The starting design is an antibody Fv set against a PqqD family protein from Thermaceae, possibly a single domain of it.

Target sequence: MYRAAKGLIETDLGEEMVLLNPLNSQMYSLNRTGRIVWQNLADPRRAEQELTRSYGLAPGQAEADIQRVLEQLLSRNLIEDV

Starting design: VH: DVKLVESGGGLVKLGGSLKLSCAASGFTFSDYSMSWVRQTPEKRLELVATIFAVASITYHPDTMKGRFTISRDNAKNTLYLQMSSLKSEDTALYYCARLYLPFTLQLDYWGQGTTLTVSS VL: DVVMTQTPLSLPVSLGDPASISCRSSQSLDEGLFPVNFHWYLQKPGQSPKLLIYKVDNRYSGVPDKFSGSGSGTDFTLKISRVEAEDQGVYFCSQELQSNLTFGGGTKLEIK

The predicted pose of the binder on its target:
């Protein structure tokens, strides 16, 4: 289970969003897929449902994409494993 | 009309200090992130520093850290660059630039620049 | 830092002819998760740079549709369908990963 790292500043641009880490001044843009995963960190089943609906995927097809997004967010210290 | 006017450039000795200013008008200054970008004599463009509109968070590339400090005074609509321990490679035309979106480095308006020359 | 390499360095073009400028990054700018933050600027003679194309293929406000951007990964291209005298200047590509903005060395376009 994951949550957003504390102190990030979020700006939602619709299809994208931007995260700013004030501690290291690093800025990250998330595409549509990344945005959906980010907005559903507390509920991965909802992220899967939204990706499946948005991209017309077969059941279970979004799981690999979700995992890849989470790994990239974690490696950049944008989320925490709780 | 967006207008950015840099000032404070000049001739400075090696190891010296100088503070650049950029006067902004034609937009709500406090809503925009701002950057200093320099153009070397070889015409290369290099980011010097960024100050984000939110919480006045700053970013300096590693090569600029410790020597250059970006700041802003929103009441005066002015961006600053404090430079110290100046080296010959700091000789350049220094531009003040505005970010197109709050958190992306798409620099949509640039000033005319102010020249810094560091003499040996 | 991500190094941006532009080719050609000098591009003489006949009036009305098309032009193409290439920019290559030292690492992929397309990670699939994040938008490609790659941009083009034009610096006309005696002027400061101006934003032309942002995020690979989006024309900035007021930029004519004769300018188009494309590319992905490490390879990006700016095309001008019909070069006019006012298109002369130095074209710079740029990228930003994690606030680290770097520029290409520039391509000087001039009418021959």
């Amino acid at each position: 289970m994951y949550r957003a790292a504390k102190g990030l500043i979020e700006t939602d641009l619709g299809e994208e969003m931007v995260l700013l880490n004030p501690l290291n001044s690093q800025m990250y843009s998330l595409n549509r897929t990344g945005r959906i995963v980010w907005q559903n960190l507390a509920d991965p089943r909802r992220a899967e449902q939204e990706l499946t609906r948005s991209y017309g995927l077969a059941p279970g097809q979004a799981e690999a994409d979700i995992q890849r997004v989470l790994e990239q967010l974690l490696s950049r210290n944008l989320i925490e494993d709780v | 009309d967006v207008k950015l006017v840099e000032s404070g450039g000049g001739l400075v000795k090696l190891g010296g200090s100088l503070k650049l200013s950029c006067a902004a008008s034609g937009f709500t200054f406090s809503d925009y992130s701002m950057s200093w970008v320099r153009q070397t004599p070889e015409k290369r463009l290099e980011l010097v520093a960024t100050i984000f509109a939110v919480a006045s968070i700053t970013y300096h590339p590693d090569t600029m850290k410790g020597r250059f400090t970006i700041s802003r005074d929103n009441a005066k609509n002015t961006l600053y660059l404090q430079m110290s321990s100046l080296k010959s490679e700091d000789t350049a035309l220094y531009y003040c630039a505005r970010l197109y979106l709050p958190f992306t480095l798409q620099l949509d308006y640039w000033g005319q620049g102010t020249t810094l020359t560091v003499s040996s | 830092d991500v190094v941006m390499t532009q080719t050609p360095l000098s591009l003489p073009v006949s009036l009305g002819d098309p032009a193409s400028i290439s920019c290559r990054s030292s690492q992929s700018l397309d990670e699939g998760l994040f938008p490609v933050n790659f941009h083009w600027y034009l610096q006309k003679p005696g002027q400061s740079p101006k934003l032309l194309i942002y995020k690979v293929d989006n024309r900035y406000s007021g930029v004519p549709d004769k300018f188009s951007g494309s590319g992905s990964g490490t390879d990006f291209t700016l095309k001008i369908s019909r070069v006019e005298a006012e298109d002369q200047g130095v074209y710079f590509c740029s990228q930003e990963l994690q606030s680290n903005l770097t520029f290409g060395g520039g391509t000087k376009l001039e009418i021959k």

Heavy- and light-chain residues carry the prefixes H: and L:, and target residues have none. Numbering is sequential along each chain and follows no antibody scheme. All structures and changes in binding described here are computed, and none has been checked by experiment.

CDR-H2 and CDR-H3 cover a largely hydrophobic strand surface formed by I9, T11, V18, L20 and M27. CDR-L3 meets the stretch from S25 to Y28. CDR-L1 runs along S29 to N31 and reaches the helix bearing V69, Q72 and R76, while L:K55 in CDR-L2 pairs with E16. Each variant is compared with the parent, the best design up to that point.

## Variant 1: H:F52R

H:F52, in CDR-H2, rests against L20. Arginine here is predicted to weaken binding, and the starting design remains the parent. The variant cannot be placed reliably on the target, so its contacts are unknown, but a charged group is plausibly a poor partner for leucine.

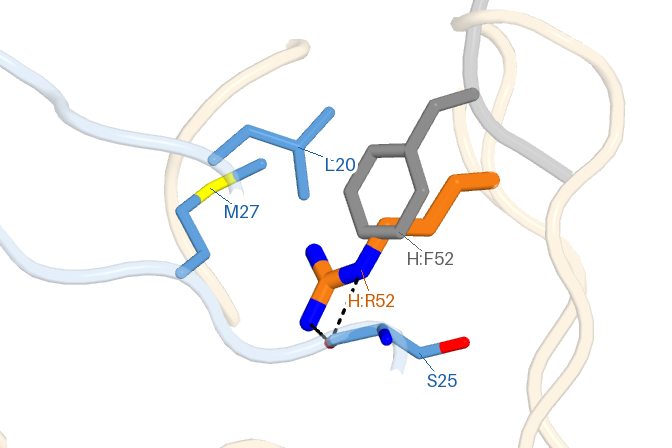
H:F52R beside L20, S25 and M27, with the old side chain gray, the new one orange and target residues blue. Each close-up shows one of several predicted models, with close polar atoms joined by dashes; the discussion ignores those that don't recur across predictions.

## Variant 2: H:A55D, H:F103L, L:L33V

H:A55 has no steady contact, and H:F103 covers T11, V18, L20 and M27. L:L33 touches L30, V69 and Q72 and hydrogen-bonds to N31 through its backbone. The modelled interaction gets stronger, making this the parent.

H:D55 grazes I9, and H:L103 keeps only T11. L:V33 retains the backbone pairing with N31, sits against G34, V69 and Q72, and bonds to Q72 through its backbone. Next door, L:F34 trades S29 for L73 and L78. The shorter valine may let CDR-L1 settle closer to the helix, though no single substitution can be credited.

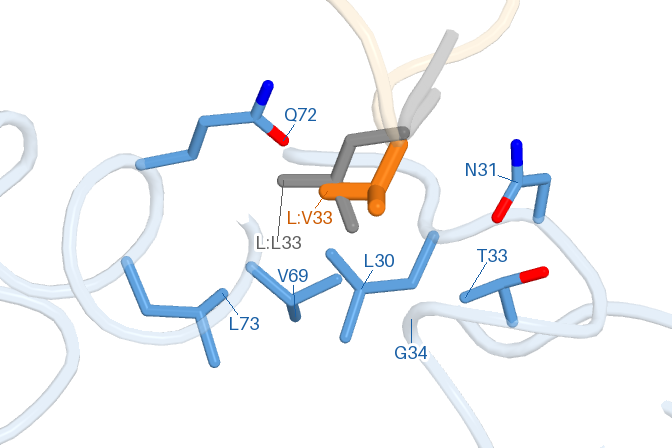
L:L33V with L30, N31, G34, V69 and Q72.

## Variant 3: H:V54T, L:V33L, L:S99R

H:V54 touches I9, L:V33 lies between N31 and the helix, and L:S99 hydrogen-bonds to the backbone of S25 and M27. The result is a large predicted loss, and the parent stays.

No dependable binding geometry emerges. Leucine at L:33 fitted in the starting design, so suspicion falls more on the polar threonine beside I9, or on arginine crowding the serine's site.

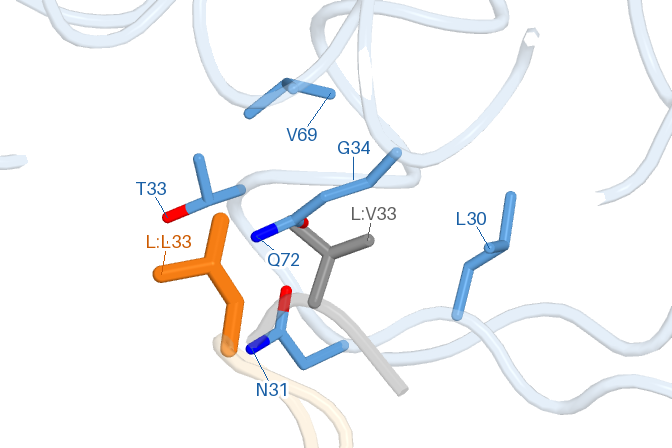
L:V33L overlaid on the parent's pose, near L30, N31, V69 and Q72.

## Variant 4: L:P35V

L:P35, in CDR-L1, lies against S29, L30 and N31. Valine is predicted to be helpful and is carried forward.

It touches E16, S29 and N31 and forms a backbone-to-backbone hydrogen bond with S29. Proline has no amide hydrogen to donate, so the likely benefit is that the loop can now pair with the target's strand.

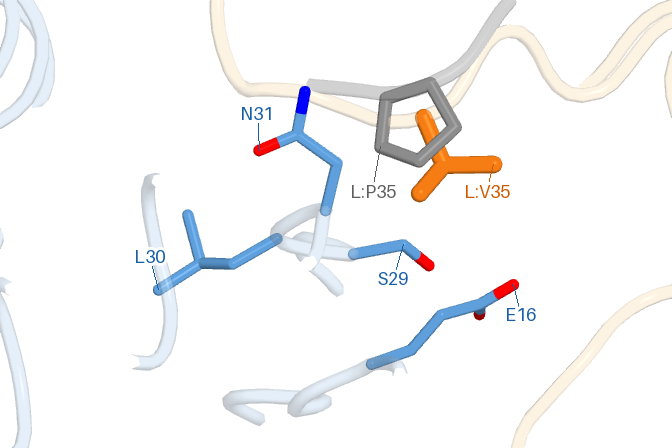
L:P35V with E16, S29, L30 and N31.

## Variant 5: L:Q98E

L:Q98, in CDR-L3, contacts Q26 and Y28. The substitution is predicted to be harmless but no real improvement, so the parent is unchanged.

Glutamate keeps both contacts and adds a salt bridge to R76. The cost of stripping water from the charges may cancel what the pair earns.

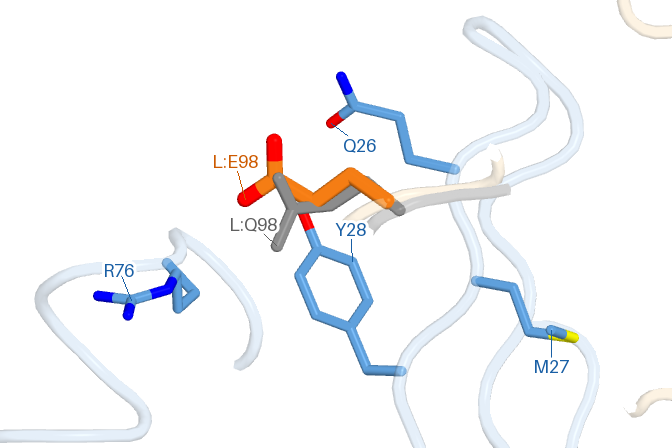
L:Q98E with Q26, Y28 and R76.

## Variant 6: L:E31D

In the current parent, L:E31 only brushes Q72 and R76. Aspartate is superior by the score and joins the parent.

L:D31 forms a salt bridge with R76, perhaps because the shorter side chain holds its carboxylate in a better position. The loop shifts too: L:F34 regains S29, while L:V33 leaves T33 and G34 and touches Q72 without the backbone bond.

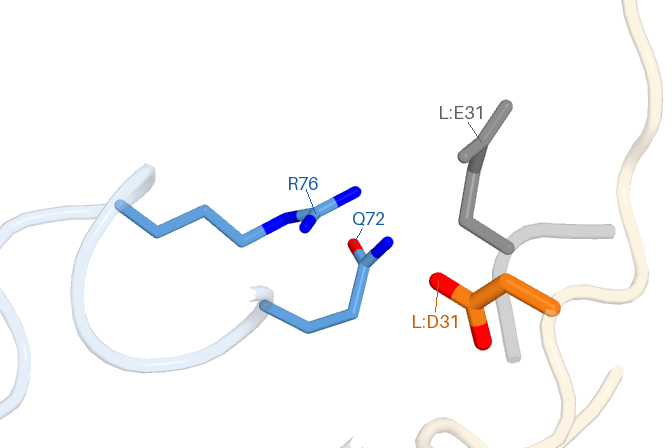
L:E31D with Q72 and R76.

## Variant 7: H:F52W, L:V33N, L:F34Q

H:F52 sits on L20 and M27, and L:V33 meets N31, V69 and Q72. L:F34 spans Y28, S29, L30, R76 and L78. The modelled interaction gets much weaker, and none of the substitutions is kept.

The variant's position on the target is uncertain. Amides probably replace the hydrophobic tip of CDR-L1 poorly, and tryptophan may be too large at H:52, but these effects cannot be separated.

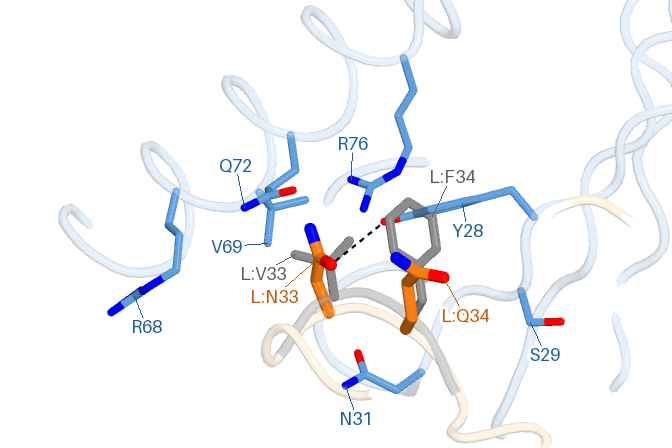
L:V33N and L:F34Q with Y28, S29, N31, V69, Q72 and R76.

## Variant 8: H:F52I, H:V54I, L:D31N

H:F52 contacts L20 and M27, H:V54 contacts I9, and L:D31 pairs with R76. Together the substitutions are predicted to weaken binding sharply, so the parent stands.

H:I52 keeps only M27, H:I54 just skims T11, and L:N31 is barely within reach of R68, Q72 and R76. Poorer hydrophobic fit and the missing charge could both contribute.

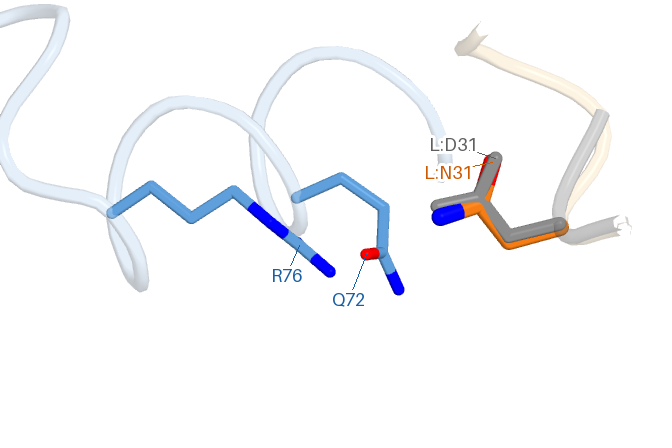
L:D31N with Q72 and R76.

## Variant 9: L:V33D

L:V33 pairs with the N31 backbone and leans on V69 and Q72. Aspartate is far inferior by the score and is dropped.

It keeps those contacts and even adds a salt bridge to R68 and hydrogen bonds to Q72. H:L103 gains L20, though L:G32 loses its bond to N31. The likely explanation is that burying a carboxylate beside V69 costs more than the new polar contacts return.

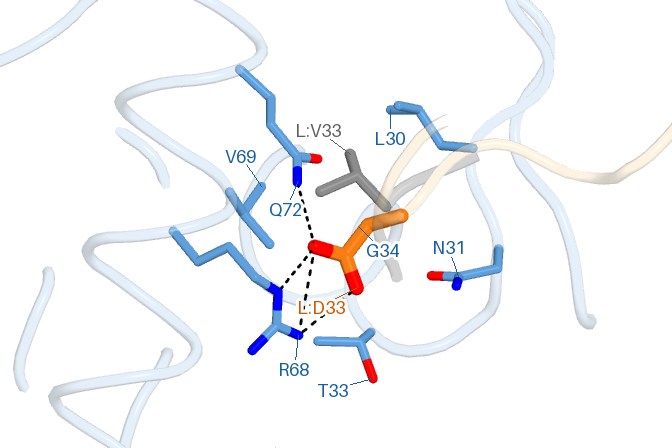
L:V33D with N31, R68, V69 and Q72.

## Variant 10: H:I57F, H:T58L, L:Q98E

H:I57 touches L20, P22 and S25, and the H:T58 backbone bonds to S25. L:Q98 contacts Q26 and Y28 and pairs with the M27 backbone. This combination is a predicted loss and is set aside.

H:F57 trades S25 for I9, H:L58 keeps its backbone bond, and L:E98 gains R76 but loses the M27 pairing. H:L103 picks up M27, while H:F52 loses L20 and H:Y59 loses S25. Since L:Q98E alone was neutral in an earlier parent, the bulkier CDR-H2 residues are the likelier cause.

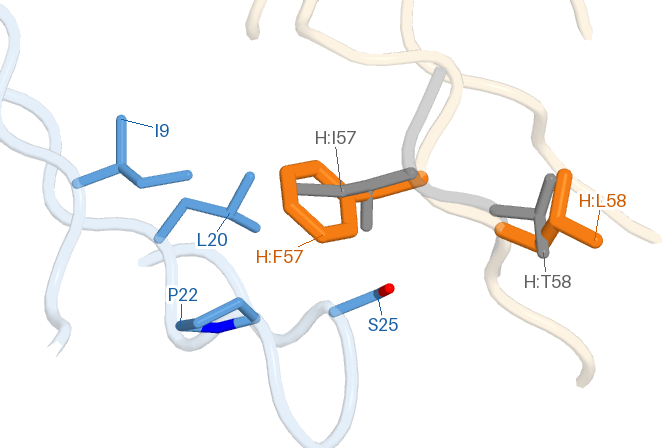
H:I57F and H:T58L with I9, L20, P22 and S25.

## Variant 11: L:V33A, L:F34G, L:Q98D, L:S99T

L:V33 and L:F34 fill the space between the Y28–N31 stretch and the helix, while L:Q98 and L:S99 hold S25 through Y28. The set is predicted to be very harmful, and the parent is retained.

No trustworthy arrangement of the complex results. Alanine and glycine remove most of the nonpolar bulk at the CDR-L1 tip, a plausible cause, although the CDR-L3 changes may add to it.

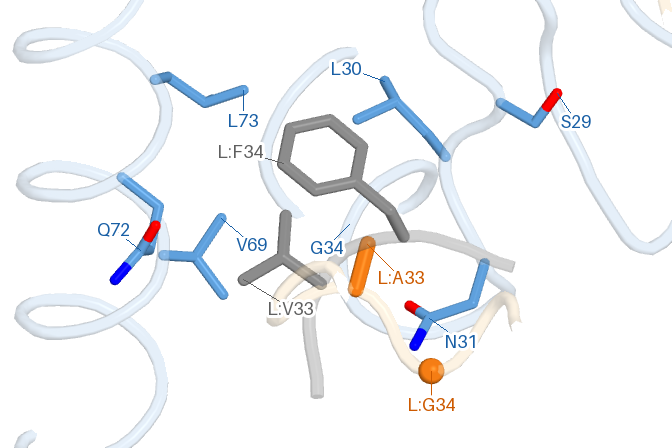
L:V33A and L:F34G overlaid on the parent's pose, near S29, L30, N31, V69 and Q72.

## Variant 12: L:G32T, L:Q98I, L:S99N

L:G32 bonds to N31 through its backbone. L:Q98 meets Q26, M27 and Y28, and L:S99 bonds to the backbone of S25 and M27. The modelled interaction gets far weaker, leaving the parent in place.

L:T32 keeps N31 and adds R68 and Q72, and L:N99 keeps the serine's bonds while touching Q26 and M27. However, L:I98 lacks the M27 backbone pairing, and L:N37 loses a hydrogen bond to S29. These changes do not readily explain so large a drop.

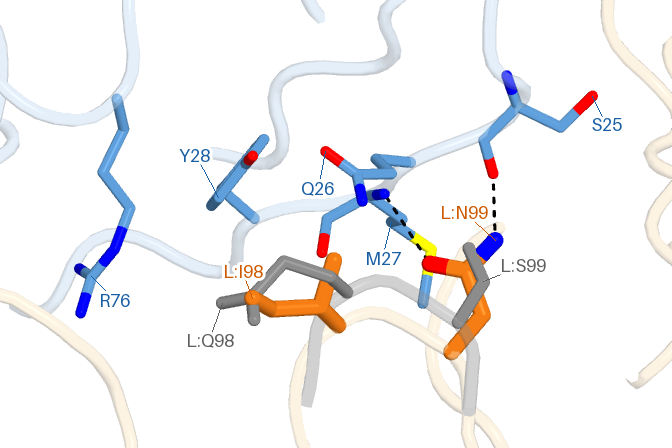
L:S99N and L:Q98I with S25, Q26, M27 and Y28.

## Variant 13: H:Y100A, L:F38L, L:Q98E, L:L101R

Of these residues, only L:Q98 steadily contacts the target, at Q26, Y28 and the M27 backbone. The variant is a predicted gain, and all four substitutions enter the parent.

L:E98 again bridges to R76 and gives up the M27 pairing, and the other three still make no steady contact. H:P102 now reaches L13, while L:N37 loses its bond to S29. Given the earlier neutral result for L:Q98E, the benefit may come indirectly, through reshaping of the loops.

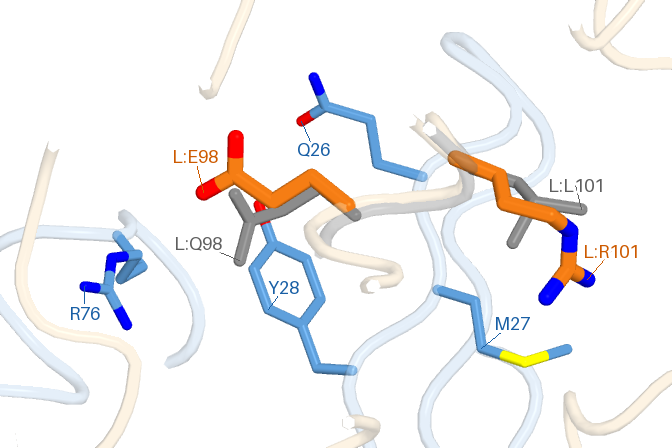
L:Q98E and L:L101R with Q26, M27, Y28 and R76.

## Variant 14: H:T104G, H:L105K

In CDR-H3, H:T104 has no steady contact and H:L105 touches M27. The pair is predicted to strengthen binding and is adopted.

H:K105 still lies against M27 and now hydrogen-bonds to its backbone, as suits a long nonpolar stem with an amine tip. H:G104 makes no steady contact but may help the loop turn, so the credit cannot be divided. H:V54 gains L20, and L:S99 engages Q26 as L:E98 leaves it.

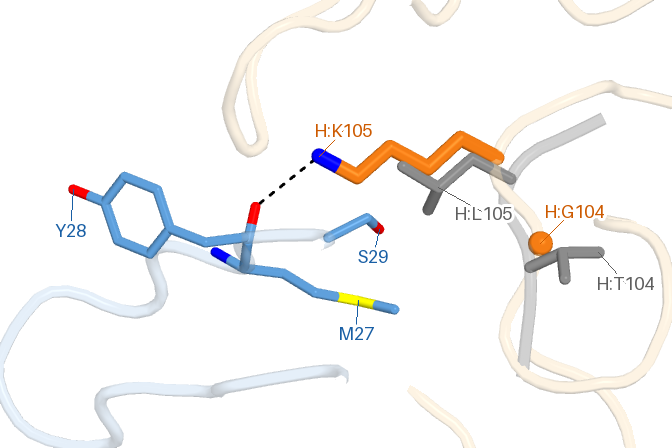
H:L105K and H:T104G with M27, Y28 and S29.

## Variant 15: H:F52T, L:D31N, L:V33W, L:E98W

H:F52 covers L20 and M27, and L:V33 meets N31, V69 and Q72. In this parent L:D31 bonds to R68 through its backbone, while L:E98 touches Y28 and holds the salt bridge to R76. A large predicted loss follows, and nothing is carried forward.

H:T52 scarcely reaches its partners, and L:N31 has no steady contact. L:W33 keeps the valine's contacts, and L:W98 lies against Y28 and R76 with no charge to offer. H:V54 loses I9 and L20, and L:F34 loses R76. Both the hydrophobic patch and the hold on R76 appear to suffer.

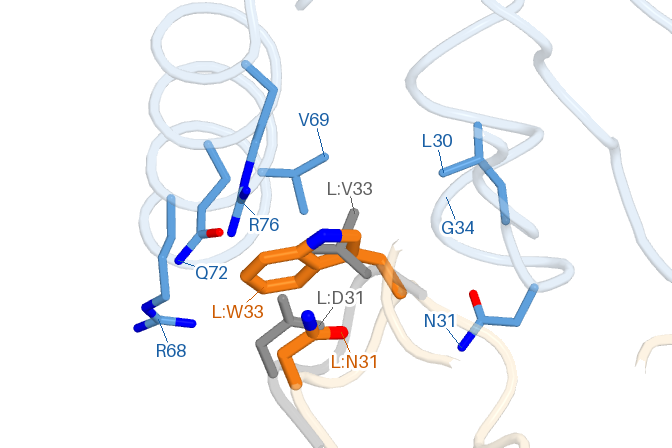
L:V33W and L:D31N with N31, R68, V69, Q72 and R76.

## Variant 16: L:S99N

L:S99 bonds to the backbone of S25 and M27, and both touches and hydrogen-bonds to Q26. Asparagine is inferior by the score, so serine stays.

L:N99 rests against Q26 and M27 but keeps only the bond to S25. H:F52 loses L20, although L:D31 regains its bridge to R76. The amide can reach the target backbone, as in variant 12, but probably fits less neatly than a small hydroxyl.

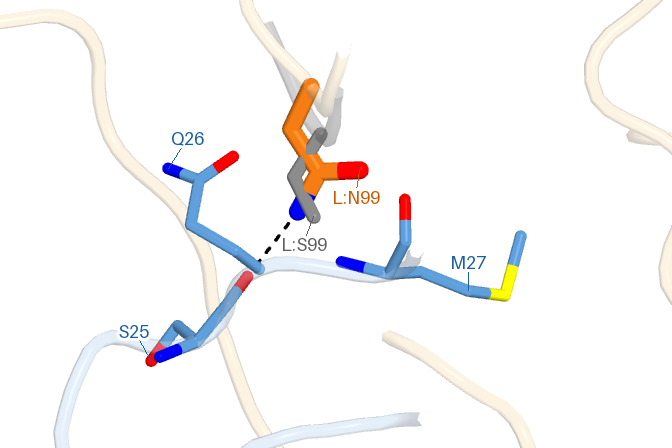
L:S99N with S25, Q26 and M27.

## Variant 17: H:T58S, L:D31N, L:V35P

The H:T58 backbone bonds to S25, and that of L:D31 to R68. L:V35 touches E16, S29 and N31 and pairs with the S29 backbone. The substitutions are predicted to be strongly harmful, and the parent holds.

H:S58 keeps its bond, L:N31 only grazes Q72 and R76, and L:V33 adds a bond to N31. L:P35 touches E16, S29, L30 and N31 but cannot make the S29 pairing. Undoing variant 4 probably explains part of the loss, and removing the L:31 charge may add to it.

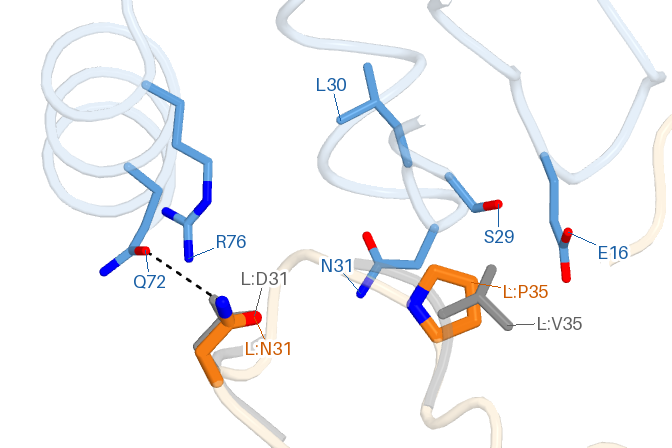
L:V35P and L:D31N with E16, S29, N31, Q72 and R76.

## Variant 18: H:P102L, L:S99P

H:P102 touches L13, and L:S99 hydrogen-bonds along S25, Q26 and M27. The modelled interaction gets much weaker, and the variant is discarded.

H:L102 still meets L13, but L:P99 merely touches Q26, with its hydrogen bonds gone. H:V54 loses L20 and L:E98 loses Y28, while L:D31 bridges to R76. Proline has neither a hydroxyl nor an amide hydrogen, making it the likelier cause, though H:P102L is untested alone.

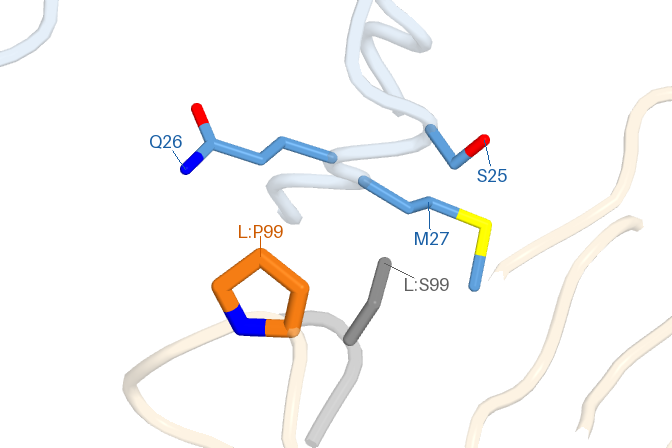
L:S99P with S25, Q26 and M27.

## The best design

Variant 14 is the best overall, with a confidently modelled interface and a large predicted gain over the start. It carries H:A55D, H:Y100A, H:F103L, H:T104G, H:L105K, L:E31D, L:L33V, L:P35V, L:F38L, L:Q98E and L:L101R.

Final design: VH: DVKLVESGGGLVKLGGSLKLSCAASGFTFSDYSMSWVRQTPEKRLELVATIFAVDSITYHPDTMKGRFTISRDNAKNTLYLQMSSLKSEDTALYYCARLALPLGKQLDYWGQGTTLTVSS VL: DVVMTQTPLSLPVSLGDPASISCRSSQSLDDGVFVVNLHWYLQKPGQSPKLLIYKVDNRYSGVPDKFSGSGSGTDFTLKISRVEAEDQGVYFCSQELESNRTFGGGTKLEIK

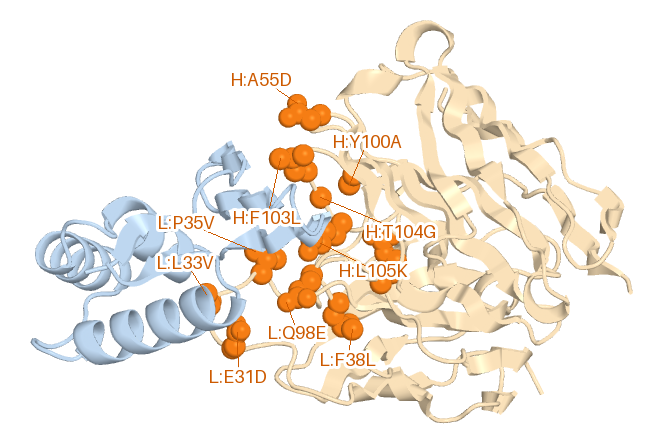
The final complex, with the target pale blue, the binder pale orange and side chains that differ from the start as orange spheres.

## What this target wants

On the hydrophobic strand surface, the predictions favor H:F52 over L20 and M27, with moderately sized aliphatic residues at H:54, H:57 and H:103. Every variant that replaces H:F52 fares worse, though only arginine is tested alone.

Along S25 to N31, they favor hydrogen bonds to the target backbone. These come from a small serine at L:99, a valine at L:35 whose amide is free to pair with S29, and the backbone of L:V33. H:K105 adds another, with a benefit seen only alongside H:G104.

Toward the helix, they favor a nonpolar tip of L:V33 and L:F34, with acidic residues nearby. Aspartate is preferred to glutamate at L:31, while L:E98 pairs with R76 but brings no predicted gain alone. L:K55 supplies the countercharge for E16.

The predictions argue against charge at H:52 or L:33, proline at L:35, and asparagine at L:99. On the weaker evidence of combined substitutions, they also disfavor proline at L:99, removing the L:F34 ring, neutralizing L:D31, and adding bulk at H:57 and H:58. An extra salt bridge does not by itself make a better modelled interface.